The target is an SCP2 sterol-binding domain-containing protein from Acidimicrobiia, shown here as what may be a single domain: MPKYLSEEWLDLHQELGSRLPEVEGVTAVVEQVVPGSPEGEVRYAVSYRDGQVVAATPGAADDPDVSLTTKYVDAVKLLNGDLDANAEFMSGRMKVAGSTGKLLGVLALQKTPGYEAFRKELAEATEV

The starting design is a minibinder of 64 residues: SLISVVLEFVEEIEEAGFSERDEFALMFEILRVLERFQKNGEDDEERFRRRLRRIFERFLRRRR

Predicted starting complex, target first:
Amino acid sequence: MPKYLSEEWLDLHQELGSRLPEVEGVTAVVEQVVPGSPEGEVRYAVSYRDGQVVAATPGAADDPDVSLTTKYVDAVKLLNGDLDANAEFMSGRMKVAGSTGKLLGVLALQKTPGYEAFRKELAEATEV
Amino acid sequence: SLISVVLEFVEEIEEAGFSERDEFALMFEILRVLERFQKNGEDDEERFRRRLRRIFERFLRRRR
């Protein structure tokens, strides 16, 4: 099983995410910043085109639509479905920079049954 | 899809010029309604649009 936040994990994220149902208009580059991991601060980018993951790449995004900062312990809970992303935003524990509109589209995608199935499959294949 | 309705409002939100705080609050209200519709198995786009319209108009009024 790939280690969470590893390049192998990103390959799995991209593979599974490429099979998401198409959702027209959800197109964005989302940078994820994860401080406090066992490897320190980790950055990666997930690129969506019409609701499908077309790339999941290590490192900082060059020009992301939105950048999300989430502490490692919270990111693990989000992956496992143990934490509500809306509550994290309302509490200020997840920092947001960039387009709130693009973020809204991506978060709406994450509420779909197809995305939930993808999240569960990814989490089950992930070593934390 | 319900998400296509959400995307219609994204454009209106960006054009309306809300403060950052009001944009986040509006976004979270929209997401709460979406979650409710999906949990109930409701997919009526027009009803969803009407609900979001009422929320959006409430935020417009308070912007003043």

The site centers on a helical stretch of the target, from Thr100 to Lys111, rich in leucine and small residues. Beside it lie a loop carrying Val23, Gly25 and Val26 and a helix carrying Asn86, Phe89 and Met90. The binder covers this largely nonpolar surface with the first two of its three helices. Ile3, Val6, Leu7 and Val10 reach it from the first, and Phe24, Met27, Phe28, Ile30, Leu31 and Leu34 from the second. The binder's Glu23 also hydrogen bonds to the target's Thr100, and its Glu35 forms a salt bridge with the target's Lys111.

All structures and binding changes here are computed predictions, not laboratory observations. Each trial makes one or two substitutions in the incumbent, the best design so far, and is judged against it.

## Trial 1: E14D

The binder bearing E14D is predicted to stick to the target better than the incumbent, here the starting design. Glu14, in the binder's first helix, only grazes the target's Ser99 and Gly101. Asp14 rests against Ser99 and hydrogen bonds to it and to the backbone of Thr100 and Gly101.

Those last residues begin a target helix, where backbone NH groups lack their usual partners and welcome a carboxylate. Aspartate, one methylene shorter than glutamate, seems to put its charge in the right place. That apparently outweighs the loss of contact between binder Val10 and target Leu104, and between binder Phe24 and target Thr100. E14D is carried forward.

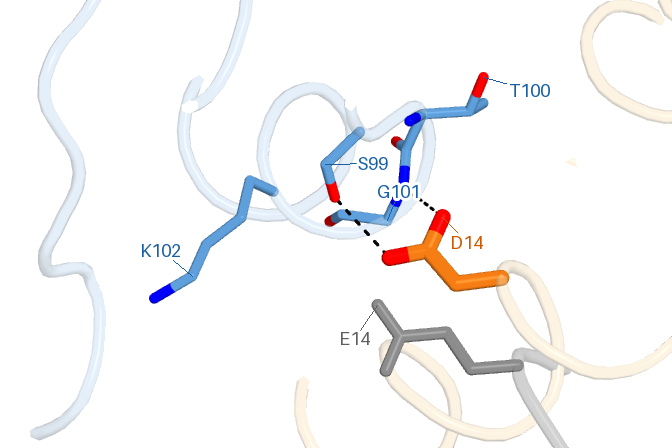
E14D beside target Ser99, Thr100, Gly101 and Lys102, with the old side chain in gray, the new one in orange and target residues in blue. Here and below, any dashes link polar atoms that lie close in one sampled model; some don't hold up in repeat predictions, and the text doesn't count them.

## Trial 2: M27A/E57D

The M27A/E57D variant's predicted affinity for the target decreases. Met27, in the binder's second helix, lies across the target's Thr100, Leu103, Leu104 and Leu107, whereas Ala27 meets only Phe89. Position 57, in the third helix, stays off the interface with either residue.

Losing methionine's long, flexible nonpolar chain is the likelier cause, though the substitutions are not separated. The binder's Glu35 also ends up near the target's Asp84, a pairing of like charges that may add to the cost.

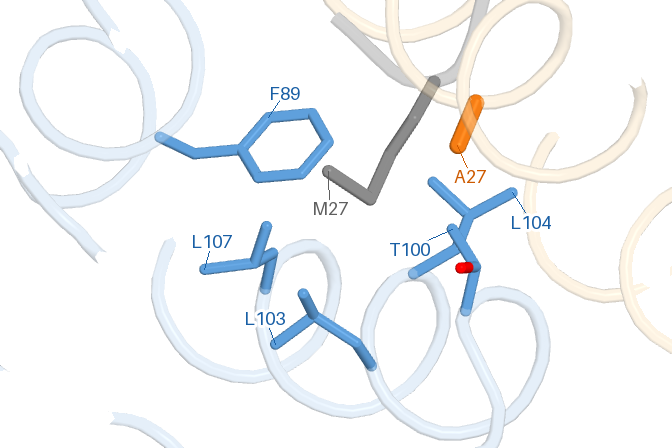
M27A with target Phe89, Thr100, Leu103, Leu104 and Leu107.

## Trial 3: D14L/L34F

If D14L/L34F is introduced, the computed verdict for binding is impairment. Leucine's side chain cannot hydrogen bond, so the binder's Leu14 gives up the links to target Ser99, Thr100 and Gly101 and merely brushes Gly101. In the second helix, Phe34 keeps Leu34's contact with target Ala108 and extends to Lys111. The added nonpolar contact probably cannot repay the lost hydrogen bonds, but phenylalanine's own effect is unknown.

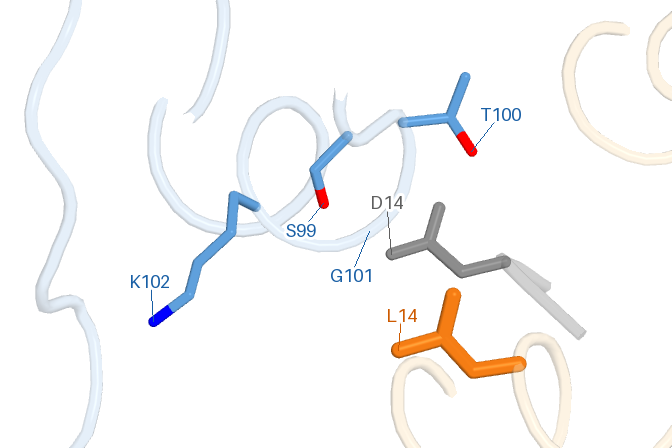
D14L with target Ser99, Thr100, Gly101 and Lys102.

## Trial 4: E23D/L34A

The binder bearing E23D/L34A is expected to hold the target far more weakly than the incumbent. The binder's Asp23 touches and hydrogen bonds to target Thr100 just as Glu23 does. Ala34, however, is too short to keep Leu34's contact with target Ala108.

This suggests that position 34 needs enough bulk to reach a small partner. The shorter acid at position 23 could still contribute, since a surviving hydrogen bond may have poorer geometry.

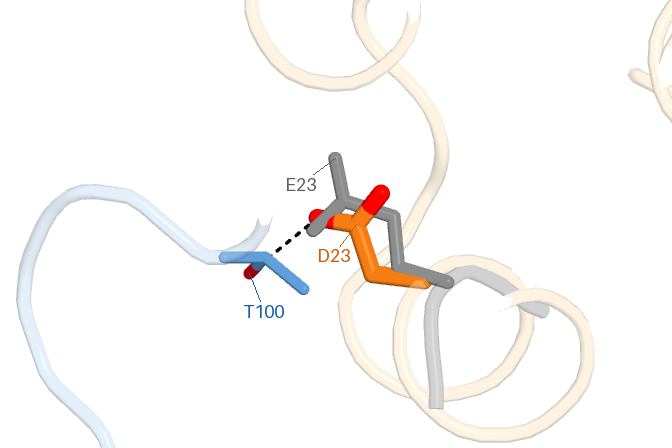
E23D with target Thr100.

## Trial 5: R32G/F59Y

The R32G/F59Y variant's modelled affinity increases. Neither binder position, 32 in the second helix or 59 in the third, touches the target consistently before or after, so the contacts do not explain the gain. An indirect effect on the binder's own structure is possible, but glycine usually destabilizes a helix, and neither substitution can be credited alone. Both join Asp14 in the new incumbent.

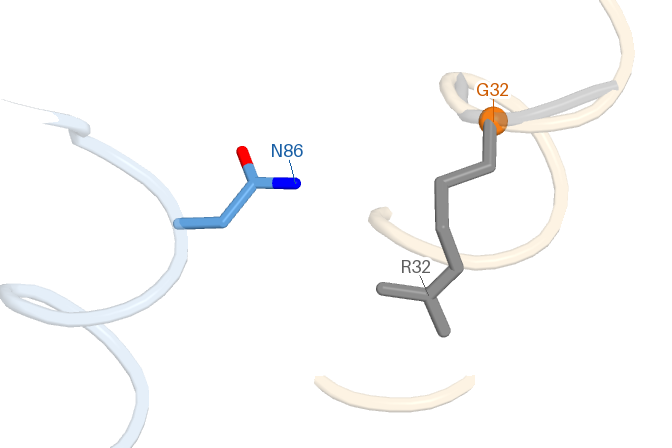
R32G with target Asn86.

## Trial 6: F24L

With F24L, the predicted verdict for binding is essentially no change. The binder's Phe24 rests on Val96, in a target strand, while the smaller Leu24 only skims Val96, Phe89 and Met90. Binder Met27 shows added contact with target Thr100. The aromatic ring appears dispensable when another nonpolar side chain takes its place, but with no gain the incumbent keeps Phe24.

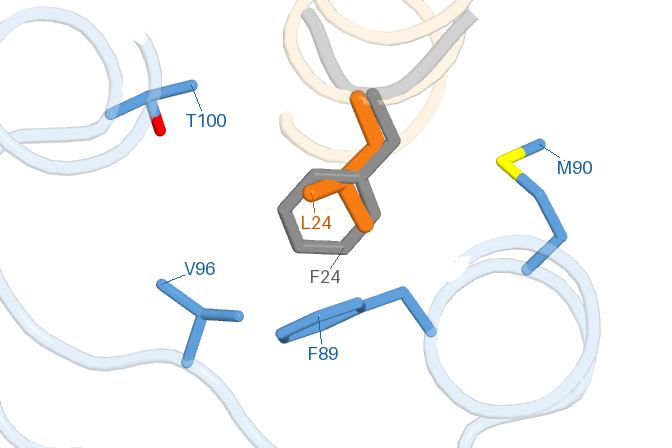
F24L with target Phe89, Met90, Val96 and Thr100.

## Trial 7: D14E/L34Y

The binder bearing D14E/L34Y is predicted to stick less well than the incumbent. Its Glu14 keeps a hydrogen bond to target Ser99 but loses those to the Thr100 and Gly101 backbone. Tyr34 stays against target Ala108 and adds a hydrogen bond to that residue's backbone. Hydrogen bonds are not interchangeable, and the new one seems a poor trade for those at the start of the helix, although the two effects are mixed here.

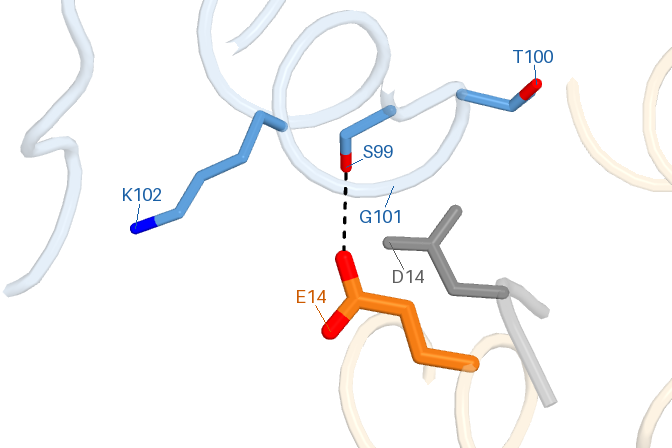
D14E with target Ser99, Thr100, Gly101 and Lys102.

## Trial 8: V6Q

The V6Q variant's computed affinity falls sharply. Val6, in the binder's first helix, sits against target Leu104. Gln6 keeps that contact, hydrogen bonds to the Leu104 backbone and reaches Ala108, but the binder shifts on the target. Its Ile3 leaves target Val23 for Lys111, and its Leu7 leaves Gly25 and Val26 for Val23 and Ala108.

The longer, polar side chain probably fits only by displacing its helix. A residue can gain contacts while the interface as a whole suffers.

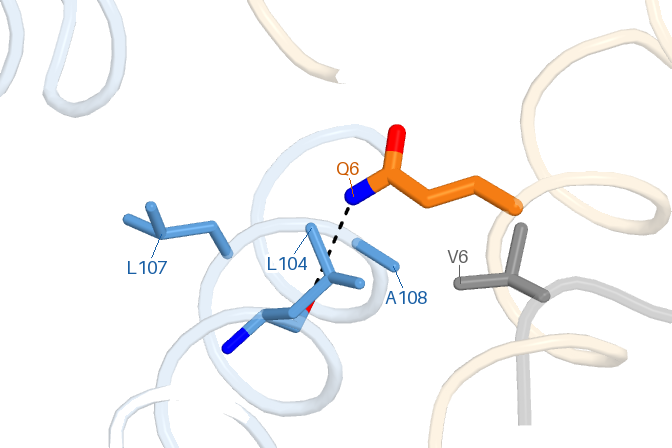
V6Q with target Leu104, Leu107 and Ala108.

## Trial 9: L31V/L34I

If L31V/L34I is introduced, the expected result is a large impairment of binding. The binder's Leu31 nestles among target Leu104, Leu107 and Ala108, while the shorter Val31 loses them all and touches Asn86 instead. Ile34 keeps the Ala108 contact. Farther away, binder Asp14 loses its hydrogen bonds to target Ser99 and Gly101.

Poor filling at position 31 is the most plausible cause. Both new residues also branch at the beta carbon, which suits a helix less well than leucine does.

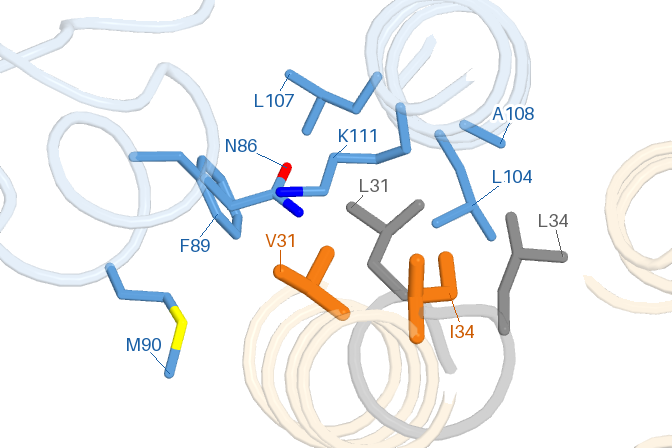
L31V/L34I with target Asn86, Leu104, Leu107, Ala108 and Lys111.

## Trial 10: D14T

The binder bearing D14T is predicted to grip the target far worse than the incumbent. Its Thr14 makes no lasting contact, so the hydrogen bonds to target Ser99, Thr100 and Gly101 disappear. Binder Val10 regains target Leu104 without rescuing the variant. Being small and polar is evidently not enough, and threonine presumably lacks the reach and charge that suit this helix end.

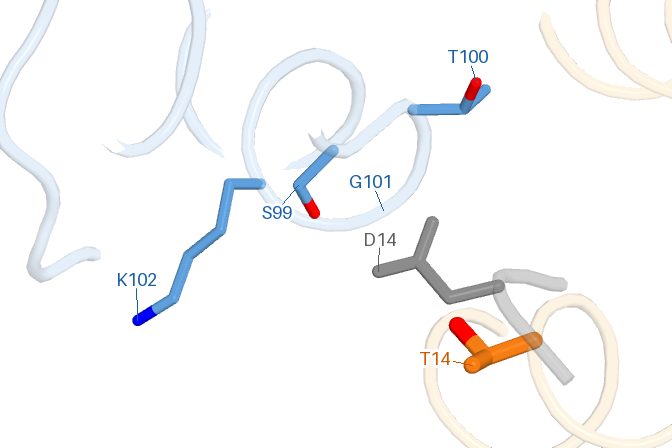
D14T with target Ser99, Thr100, Gly101 and Lys102.

## Trial 11: I3P/L31Q

The I3P/L31Q variant's predicted affinity drops steeply. In the incumbent, Ile3 touches target Val23 and Ala108, and Leu31 fills the patch around target Leu104 and Leu107. The variant cannot be placed on the target with confidence, so its contacts are unknown. Proline could disturb the start of the first helix, and glutamine would put a polar amide among leucines. Either or both may be responsible.

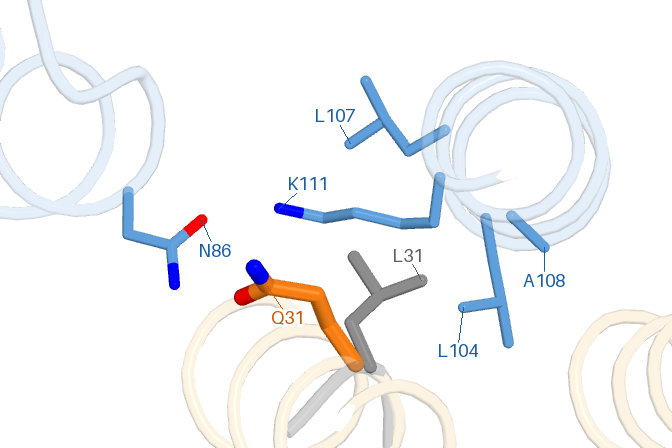
L31Q, with the variant laid onto the earlier design's pose, beside target Asn86, Leu104, Leu107, Ala108 and Lys111.

## Trial 12: D14E

If D14E is introduced alone, the modelled verdict for binding is severe impairment. The binder's Glu14 hovers at the edge of target Ser99, Gly101 and Lys102 with none of aspartate's hydrogen bonds. The charge is unchanged, which points to side-chain length as the problem. The loss is greater than in trial 7, where Tyr34 or the retained Ser99 bond may soften it.

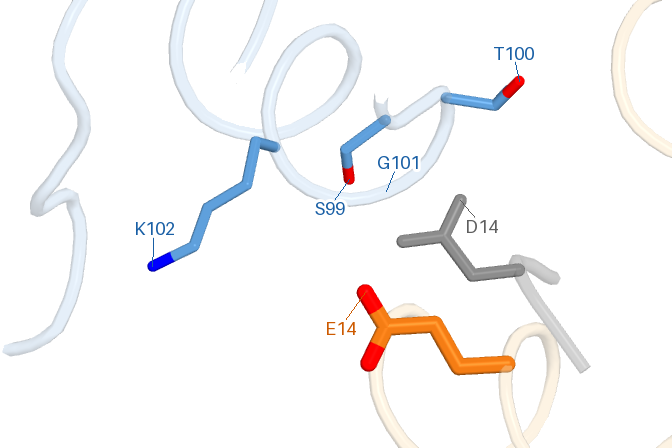
D14E with target Ser99, Thr100, Gly101 and Lys102.

## Trial 13: L31Y

The binder bearing L31Y is expected to bind far more poorly than the incumbent. No reliable bound arrangement emerges, so there are no new contacts to read. Tyrosine's rigid ring and hydroxyl probably fit badly where leucine meets target Leu104, Leu107 and Ala108. Together with the valine and glutamine variants, this suggests that binder position 31 is selective for both shape and nonpolar character.

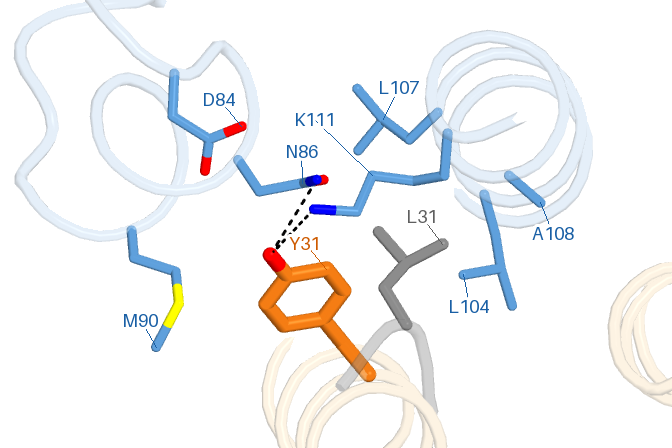
L31Y with target Asn86, Met90, Leu104, Leu107 and Ala108.

## Trial 14: V10T

The V10T variant's predicted affinity rises greatly. The binder's Val10, one helical turn from Asp14, touches target Gly101. Thr10 touches both Gly101 and Leu104, and binder Met27 shows added contact with target Thr100.

Threonine keeps valine's shape while swapping a methyl for a hydroxyl, which might suit a spot between exposed backbone and a leucine. Yet no new hydrogen bond appears, and the same added contacts occur in the losing variants of trials 7 and 12, so they do not explain the size of the gain. V10T enters the incumbent.

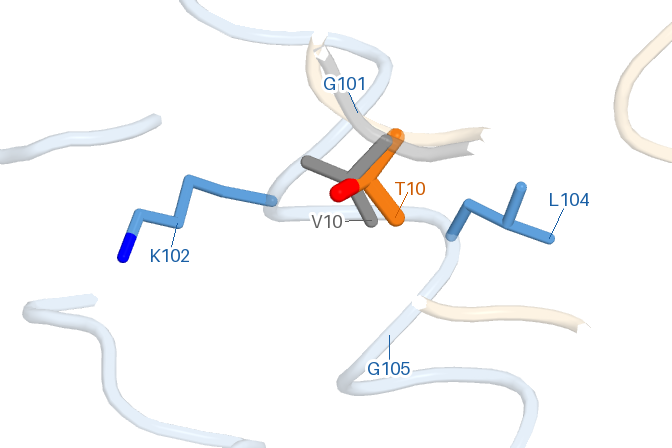
V10T with target Gly101, Lys102, Leu104 and Gly105.

## Trial 15: I3V/F24L

With I3V/F24L, computed binding stays about the same. The binder's Val3 keeps Ile3's contacts with target Val23 and Ala108, and Leu24 only lightly meets target Met90 and Val96. As F24L is neutral by itself in trial 6, position 3 probably also tolerates a slightly smaller nonpolar residue. The incumbent stands.

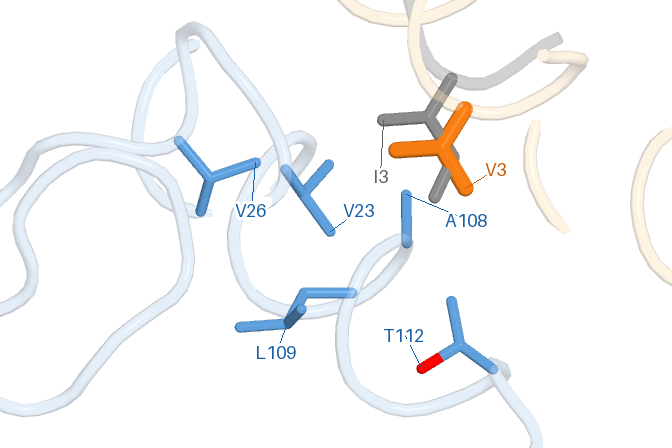
I3V with target Val23, Val26, Ala108, Leu109 and Thr112.

## Trial 16: D14E

The binder bearing D14E, now alongside Thr10, is predicted to stick worse than the incumbent. This time its Glu14 hydrogen bonds to target Ser99 and the Gly101 backbone. It misses the Thr100 backbone, however, and the neighboring binder residue Ile13 loses touch with Thr100. Even when glutamate recovers part of the network, it seems unable to match aspartate's close fit.

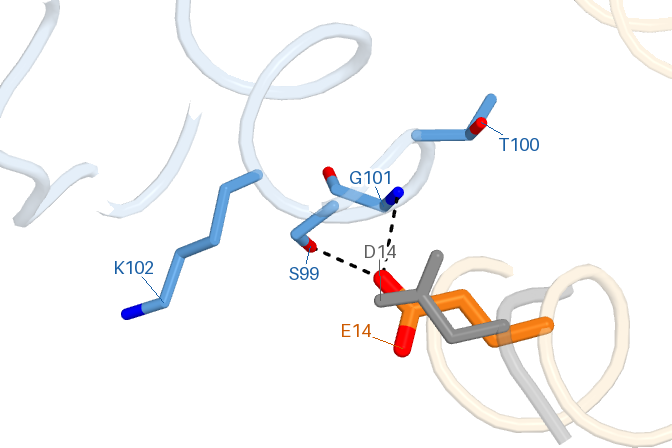
D14E with target Ser99, Thr100, Gly101 and Lys102.

## Trial 17: A25F/M27A

The A25F/M27A variant's expected affinity decreases. The binder's Phe25 makes firm contact with target Met90, which Ala25 hardly reaches, and Phe24 picks up target Phe89. Ala27, though, keeps only faint contact with target Thr100 and Leu104 and leaves Leu103 and Leu107 altogether. M27A is never tested alone, but it appears in two losing variants with different partners, which suggests that methionine's central contacts matter more than these additions at the edge.

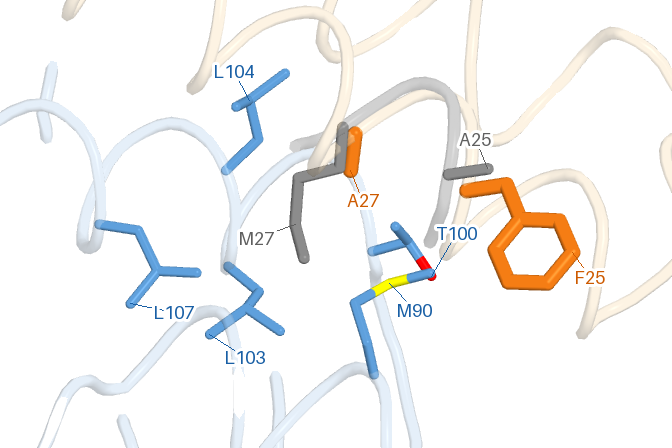
A25F/M27A with target Met90, Thr100, Leu103, Leu104 and Leu107.

## The resulting design

The best design overall comes from trial 14 and carries V10T/E14D/R32G/F59Y. It is predicted to bind far better than the starting design, with a confidently modelled interface.

Its sequence is: SLISVVLEFTEEIDEAGFSERDEFALMFEILGVLERFQKNGEDDEERFRRRLRRIFERYLRRRR

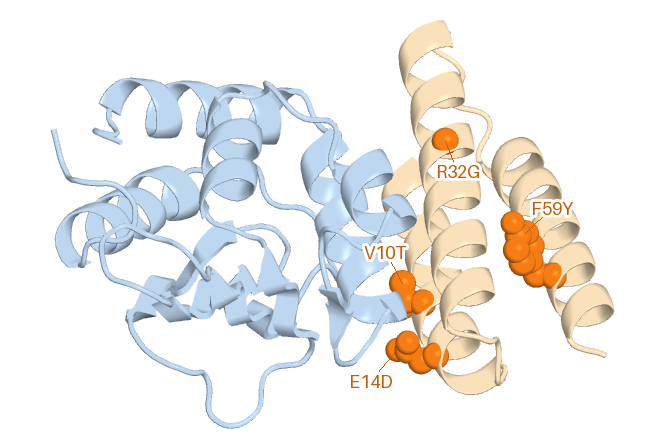
The whole final complex, with the target in pale blue, the binder in pale orange and the side chains that differ from the start as orange spheres.

## What the predictions favor

At the start of the target's helix, the predictions favor aspartate at binder position 14, hydrogen bonded to Ser99 and the backbone of Thr100 and Gly101. Variants with glutamate, threonine or leucine there all fare worse. One turn away, they strongly favor threonine over valine at position 10, against target Gly101 and Leu104.

Over target Leu103, Leu104, Leu107 and Ala108, they favor well-fitted nonpolar side chains: valine at binder position 6, methionine at 27 and leucine at 31. Position 34 appears to need enough bulk to reach Ala108, though it is never changed alone. Positions 3 and 24 accept somewhat smaller nonpolar residues. The binder's Glu23 and Glu35 keep their polar links to target Thr100 and Lys111, but their worth is not isolated, and the gain from R32G/F59Y remains unexplained.

The predictions argue against shrinking the central nonpolar side chains, putting glutamine at position 6 or tyrosine at 31, and pursuing extra contacts at the expense of the binder's pose or the hydrogen bonds of Asp14.